Mutational analysis of a nanobody designed against UPF0147 protein QT00_C0002G0402

The starting design was a nanobody that lay across a helical surface of UPF0147 protein QT00_C0002G0402, using its framework and all three complementarity-determining regions (CDRs). All structures and binding effects described here were predicted by computation, and none was measured in a laboratory.

Target sequence: MCMQLVNNMEMDEINRLLDEINEDRTVPRNIRNLVQEAKNNLNGKQELPVRINSAISILDEVSNDSNIPIYSRTQIWNIVSMLEVMNERAKV

Starting nanobody: QVQLVESGGGLVQAGGSLRLSCAASGSIFSDSLGGWYRQAPGKQRELVATILVGGILLYADSVKGRFTISRDNAKNTVYLQMNSLKPEDTAVYYCRHDGIEGDEAYRYWGQGTQVTVSS

The two are predicted to dock like this:
Amino acid sequence: MCMQLVNNMEMDEINRLLDEINEDRTVPRNIRNLVQEAKNNLNGKQELPVRINSAISILDEVSNDSNIPIYSRTQIWNIVSMLEVMNERAKV
Amino acid sequence: QVQLVESGGGLVQAGGSLRLSCAASGSIFSDSLGGWYRQAPGKQRELVATILVGGILLYADSVKGRFTISRDNAKNTVYLQMNSLKPEDTAVYYCRHDGIEGDEAYRYWGQGTQVTVSS
Repeated sequence: MCMQLVNNMEMDEINRLLDEINEDRTVPRNIRNLVQEAKNNLNGKQELPVRINSAISILDEVSNDSNIPIYSRTQIWNIVSMLEVMNERAKV
Repeated sequence: QVQLVESGGGLVQAGGSLRLSCAASGSIFSDSLGGWYRQAPGKQRELVATILVGGILLYADSVKGRFTISRDNAKNTVYLQMNSLKPEDTAVYYCRHDGIEGDEAYRYWGQGTQVTVSS
């Protein structure tokens, strides 16, 4: 399995997890808007390291917000960790 | 309050092994994320290995197959078994722990332990 295909599978899973947060009615709207912004940056047109770092920056800030439900916070922690692994691969 | 204490670092020859320990003082809950980062001089801190919330293990590609992360919840300790060490693994290794205590989230970093791999 080539490196590009493996990265796409991981990105698809990350996008699915972000969508779960965005679809969760218990998550405040301002938080869902930030998560959507992170998703937009992650899937944008810039170089992959820039996209990953931008998304990590937003999601890390969201994970520290006192208004996010605990279960969504832990999902964001997992997403950030997955992005950090992808970021090491994208060190160019 | 949670305090993280790393131990097990040191000087080792290439090809050797070290086991890092990160003991947490205080309560650790099952819905926590714990892991190891490293920082070499002049470089950014990078993820080495982590136990995701839910128990899935995640490794940086550079250490996969050589390093093993594990956790002993009874001892509030996360371990990093480092085998087949290379000079490129030389860095300060930091333990990180994110968790929930009551309704409050927390994030703690250890002070770091030096790992030096000589050729």

Residues are numbered sequentially along each chain, without an antibody numbering scheme. Target W77 was flanked by nanobody L33 from CDR1 and by D98 and I100 from CDR3. CDR3 also reached target D60, I70 and R73, while L52, V53 and L58 of CDR2 covered target T74, N78, S81, M82 and V85. In the framework, Y37 and L47 met target E84, and E46 and D61 formed salt bridges with target K91 and R89, respectively. Each step mutated the current lead, meaning the best nanobody up to that point.

Step 1 combined D103W and R107N in CDR3, where D103 grazed target I70 and R107 formed a salt bridge with target D60. The variant was predicted to bind much more weakly and was dropped. It could not be placed reliably on the target. The bulky tryptophan may have fitted poorly, but the two effects could not be separated.

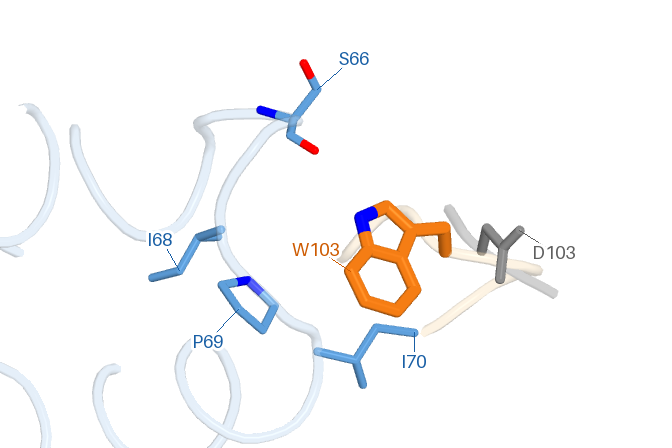
D103W, overlaid on the earlier design's pose, with the old side chain in gray, the new one in orange and target S66, I68, P69 and I70 in blue. The close-ups each come from a single predicted structure, whose polar contacts are dashed; the text counts only contacts that most of the models share.

Step 2 paired F29S, at a CDR1 position without steady target contact, with D98N, where the aspartate rested against target W77. The pair was predicted to improve binding greatly and became the current lead. N98 kept the contact, and S29 made none. A neutral amide may suit the aromatic ring better than a partly buried charge, although F29S could also have contributed.

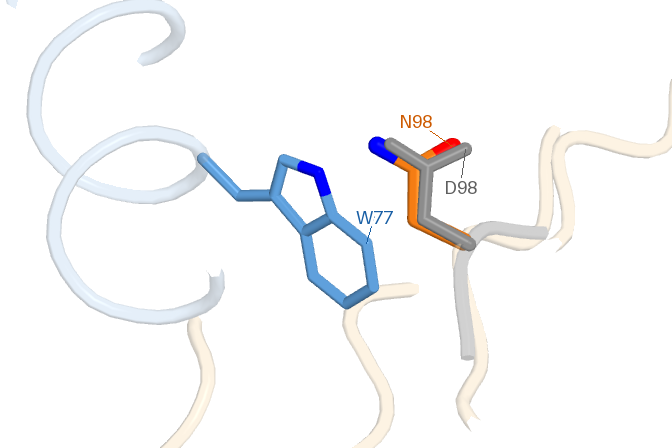
D98N beside target W77.

Step 3 introduced G34L at a CDR1 glycine that did not engage the target. This variant was predicted to bind more tightly, and the mutation was carried forward. L34 also lacked lasting contact, so the interface offered no direct explanation. It may have steadied the loop next to nanobody L33.

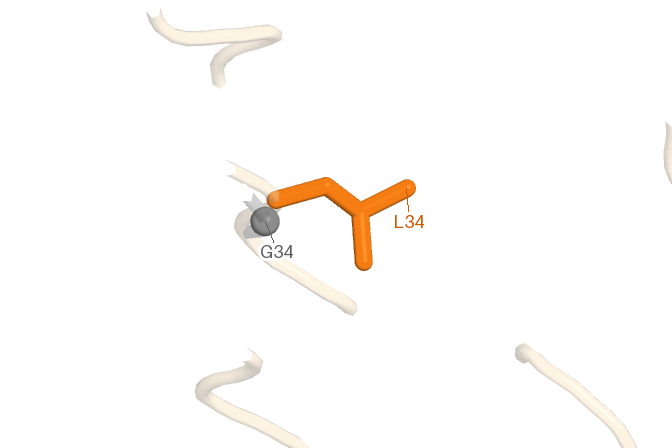
G34L, with no target residue near enough to be drawn.

Step 4 made T50Q in CDR2, where the threonine brushed target S81, and R107F, replacing the partner of target D60. The combination was predicted to impair binding and was discarded. Q50 packed against target S81 and hydrogen-bonded to it, whereas F107 held no contact. The new bond apparently did not offset the cost of fitting a longer side chain or of exchanging arginine for phenylalanine.

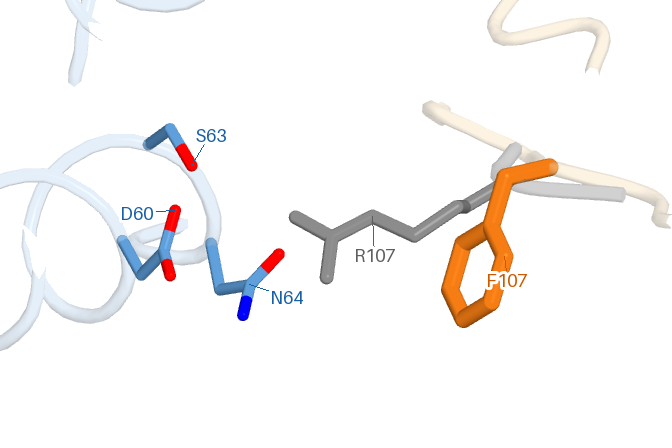
R107F near target D60, S63 and N64.

Step 5 tested L34M with G99F. Nanobody L34 had no target partner, and G99 in CDR3 only skimmed target W77. Predicted binding was about the same, so the current lead stood. M34 stayed out of contact and F99 hardly met the tryptophan, suggesting that the added ring had little to do.

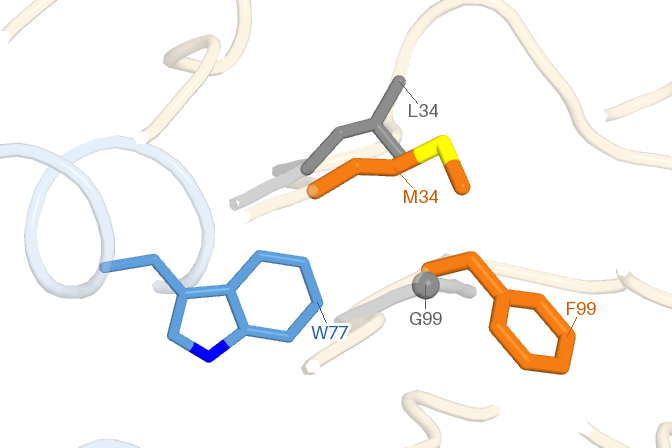
G99F and L34M, shown with target W77.

Step 6 combined L52F and G99W. Nanobody L52 lay against target N78, and G99 sat at the fringe of target W77. The variant was predicted to bind far more weakly and was set aside. No dependable pose emerged. Crowding at position 52 was plausible, since position 99 had just accepted a ring, but the larger tryptophan could not be excluded.

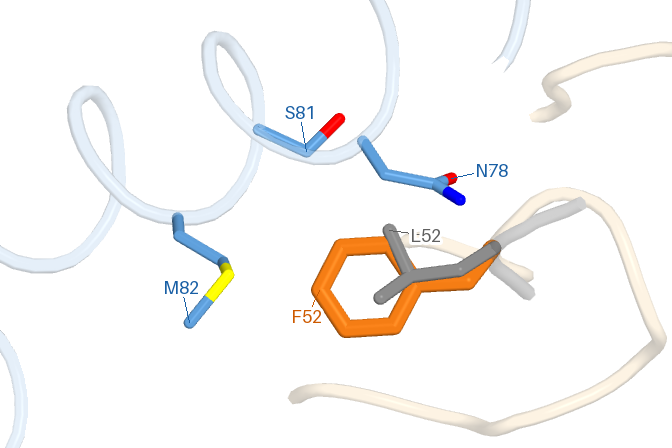
L52F near target N78, S81 and M82.

Step 7 made V53L alone. This CDR2 valine packed against target T74 and formed a backbone hydrogen bond with target N78. The mutation was predicted to impair binding severely and was not kept. L53 retained both interactions and added packing against target N78, while nanobody D61 gained packing against target R89. The contacts did not explain the loss, although the site may favor valine's compact, beta-branched shape.

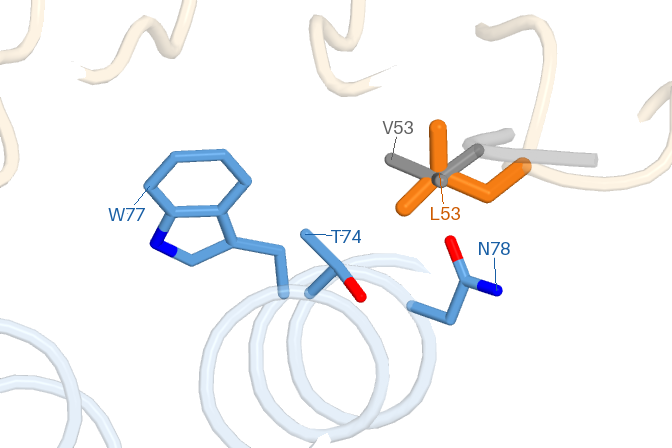
V53L with target T74, W77 and N78.

Step 8 introduced L58F at a CDR2 leucine that spanned target S81, M82 and V85. The variant was predicted to bind more weakly, so leucine stayed. F58 retained target M82 and V85 but lost S81, and nanobody L47 picked up target V85. A rigid, flat ring probably followed this helical surface less closely than leucine did.

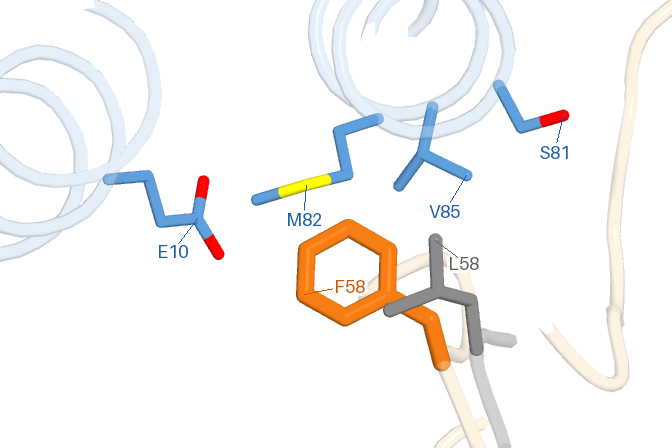
L58F with target E10, S81, M82 and V85.

Step 9 joined V53D, at the contact with target T74 and N78, to G99T, at the edge of target W77. Much weaker binding was predicted, and neither mutation was retained. D53 kept the backbone hydrogen bond but no longer packed against target T74, while T99 remained marginal. Exchanging a nonpolar contact for a charge was the likelier cause, though it was not isolated.

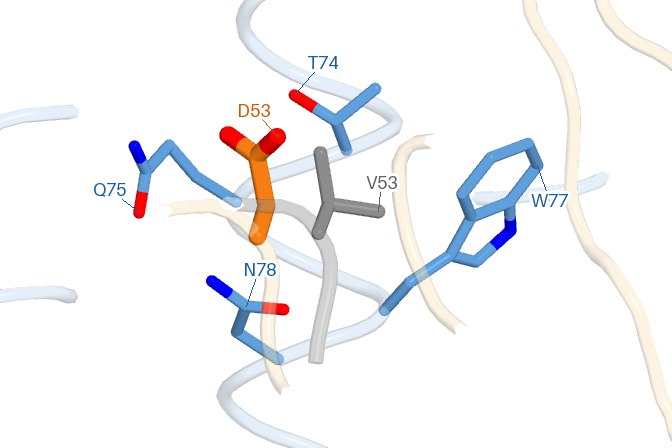
V53D near target T74, Q75, W77 and N78.

Step 10 made I100A, shortening a CDR3 side chain that touched target I70 and W77. This was predicted to impair binding, and the current lead was unchanged. A100 still reached target I70 but not W77, suggesting that isoleucine's length was needed to bridge these hydrophobic groups.

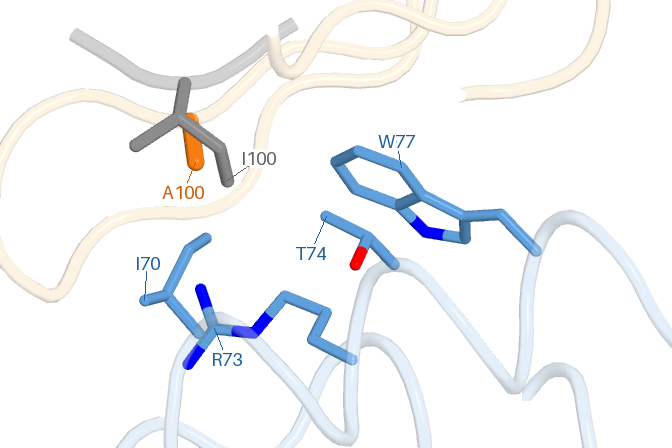
I100A with target I70, R73, T74 and W77.

Step 11 tested G99F by itself, at the glycine bordering target W77. Predicted binding was essentially unchanged, and the mutation was not adopted. F99 again only grazed the tryptophan, although nanobody I100 gained contact with target T74. As in step 5, the ring seemed tolerated without being useful.

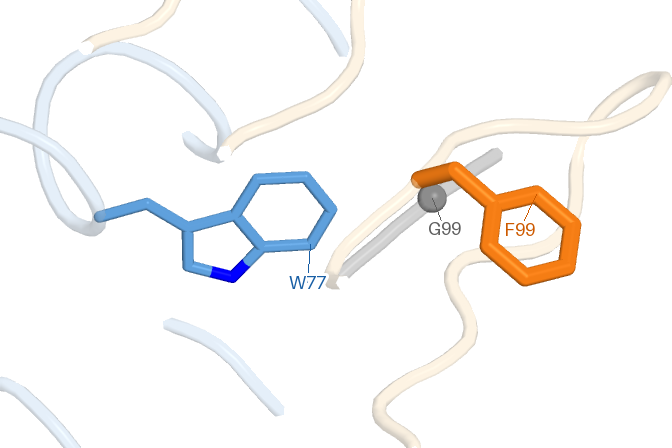
G99F beside target W77.

Step 12 combined L52Y, at the leucine resting on target N78, with I100V, at the isoleucine bridging target I70 and W77. The pair was predicted to impair binding greatly and was rejected. The modelled pose was too uncertain to assign contacts. With step 6, this suggested that position 52 had little room for a ring, although shortening nanobody I100 may also have hurt.

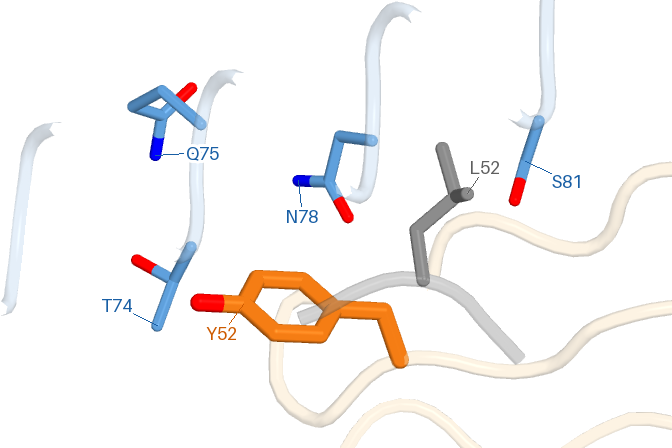
L52Y, overlaid on the earlier design's pose, near target T74, Q75, N78 and S81.

Step 13 made L33T and N98S, both at residues that leaned on target W77. The variant was predicted to bind far more weakly and was not pursued. It had no reliable placement on the target. The smaller side chains may have left the tryptophan poorly covered, but their separate roles were unresolved.

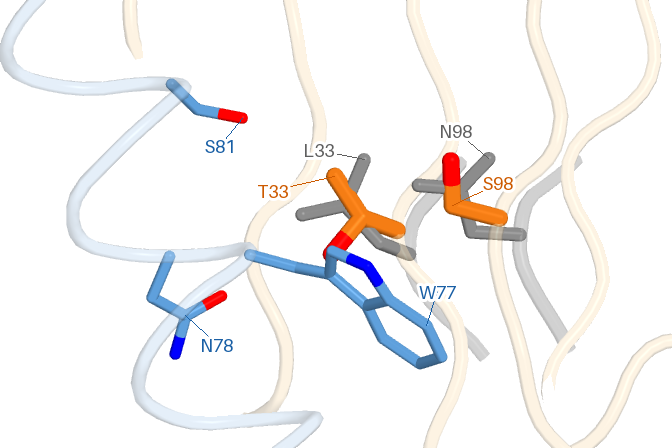
L33T and N98S with target W77, N78 and S81.

Step 14 paired I56T, at a CDR2 position lacking steady contact, with G99V, where the glycine lightly touched target W77. This variant was predicted to bind more tightly and became the current lead. T56 made no lasting contact and V99 stayed peripheral, while nanobody I100 gained target T74. That contact had brought no benefit in step 11, so it was not a sufficient explanation. Valine may have stiffened CDR3, or threonine may have better suited position 56.

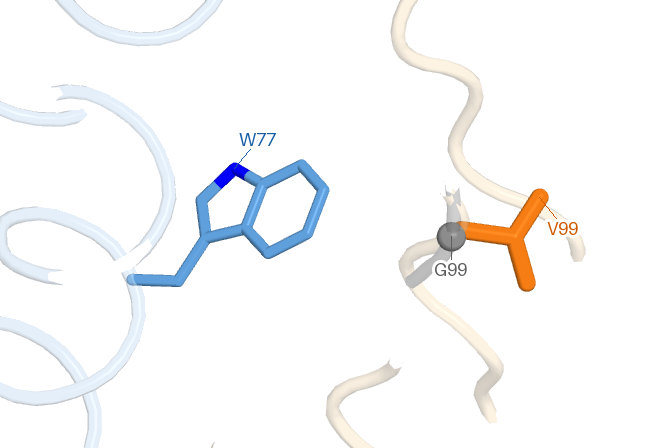
G99V beside target W77.

Step 15 introduced V53Q at the valine contacting target T74 and N78. It was predicted to impair binding sharply, and valine was retained. Q53 preserved both the packing and the backbone hydrogen bond, leaving the loss unexplained by contacts. Taken with the leucine and aspartate variants, it pointed to a narrow shape preference.

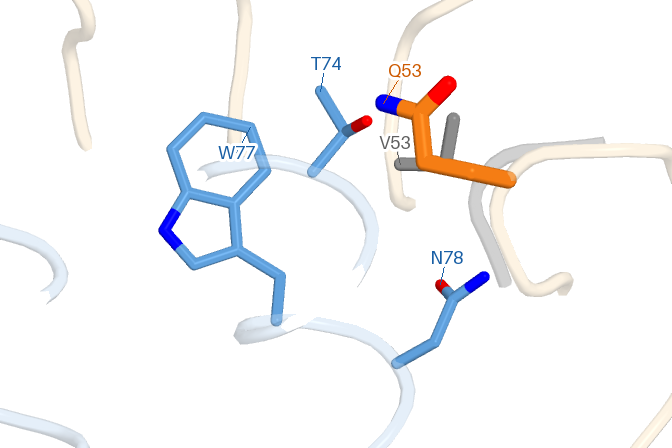
V53Q with target T74, W77 and N78.

Step 16 combined D103M and R107N. In the current lead, D103 brushed target I70, and R107 now hydrogen-bonded to target N64. The variant was predicted to bind about equally well and was not carried forward. M103 packed against target I70, while N107 had no steady partner, so a gain and a loss may have cancelled. This also cast suspicion on D103W in step 1, although the backgrounds differed.

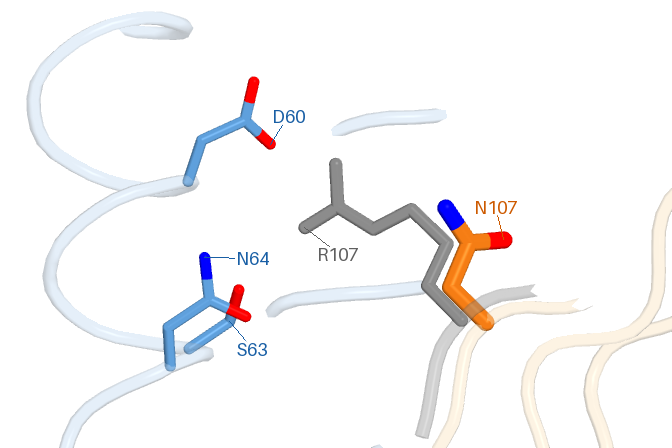
R107N near target D60, S63 and N64.

Step 17 made L33F at the CDR1 leucine adjoining target W77. The variant was predicted to bind much more weakly and was dropped. F33 touched target S81 as well as W77, so lost contact was not the explanation. The larger ring may have disturbed the fit around the tryptophan.

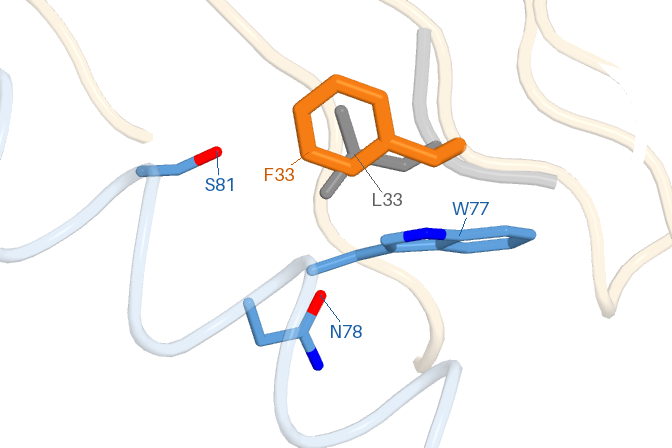
L33F with target W77, N78 and S81.

The best design was the lead from step 14, carrying F29S, G34L, I56T, D98N and G99V. It was predicted to bind far more tightly than the starting nanobody, and its interface was modelled with confidence.

Final nanobody: QVQLVESGGGLVQAGGSLRLSCAASGSISSDSLLGWYRQAPGKQRELVATILVGGTLLYADSVKGRFTISRDNAKNTVYLQMNSLKPEDTAVYYCRHNVIEGDEAYRYWGQGTQVTVSS

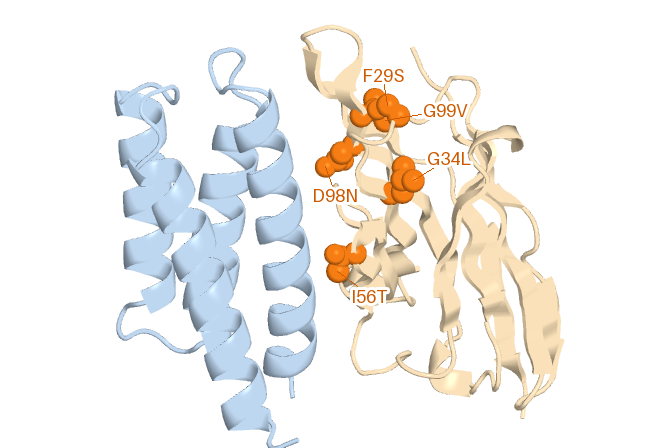
The final complex, with the target in pale blue, the nanobody in pale orange and side chains that differ from the start as orange spheres.

Overall, the predictions favored a binder that surrounded target W77 with leucine at 33, neutral asparagine at 98 and isoleucine at 100, supported by A105. In CDR2, they favored compact V53 against target T74 and N78, L52 against target N78, and L58 across target S81, M82 and V85. Framework Y37 supplied a hydrogen bond to target E84, L47 added packing, and D61 formed a salt bridge with target R89, though none was varied. The changes to avoid were aromatic rings at binder positions 33, 58 and probably 52, replacement of V53, and trimming of the side chains around target W77. Predicted gains came with the aliphatic contacts left intact, in variants that neutralized binder position 98 or altered residues with little direct contact.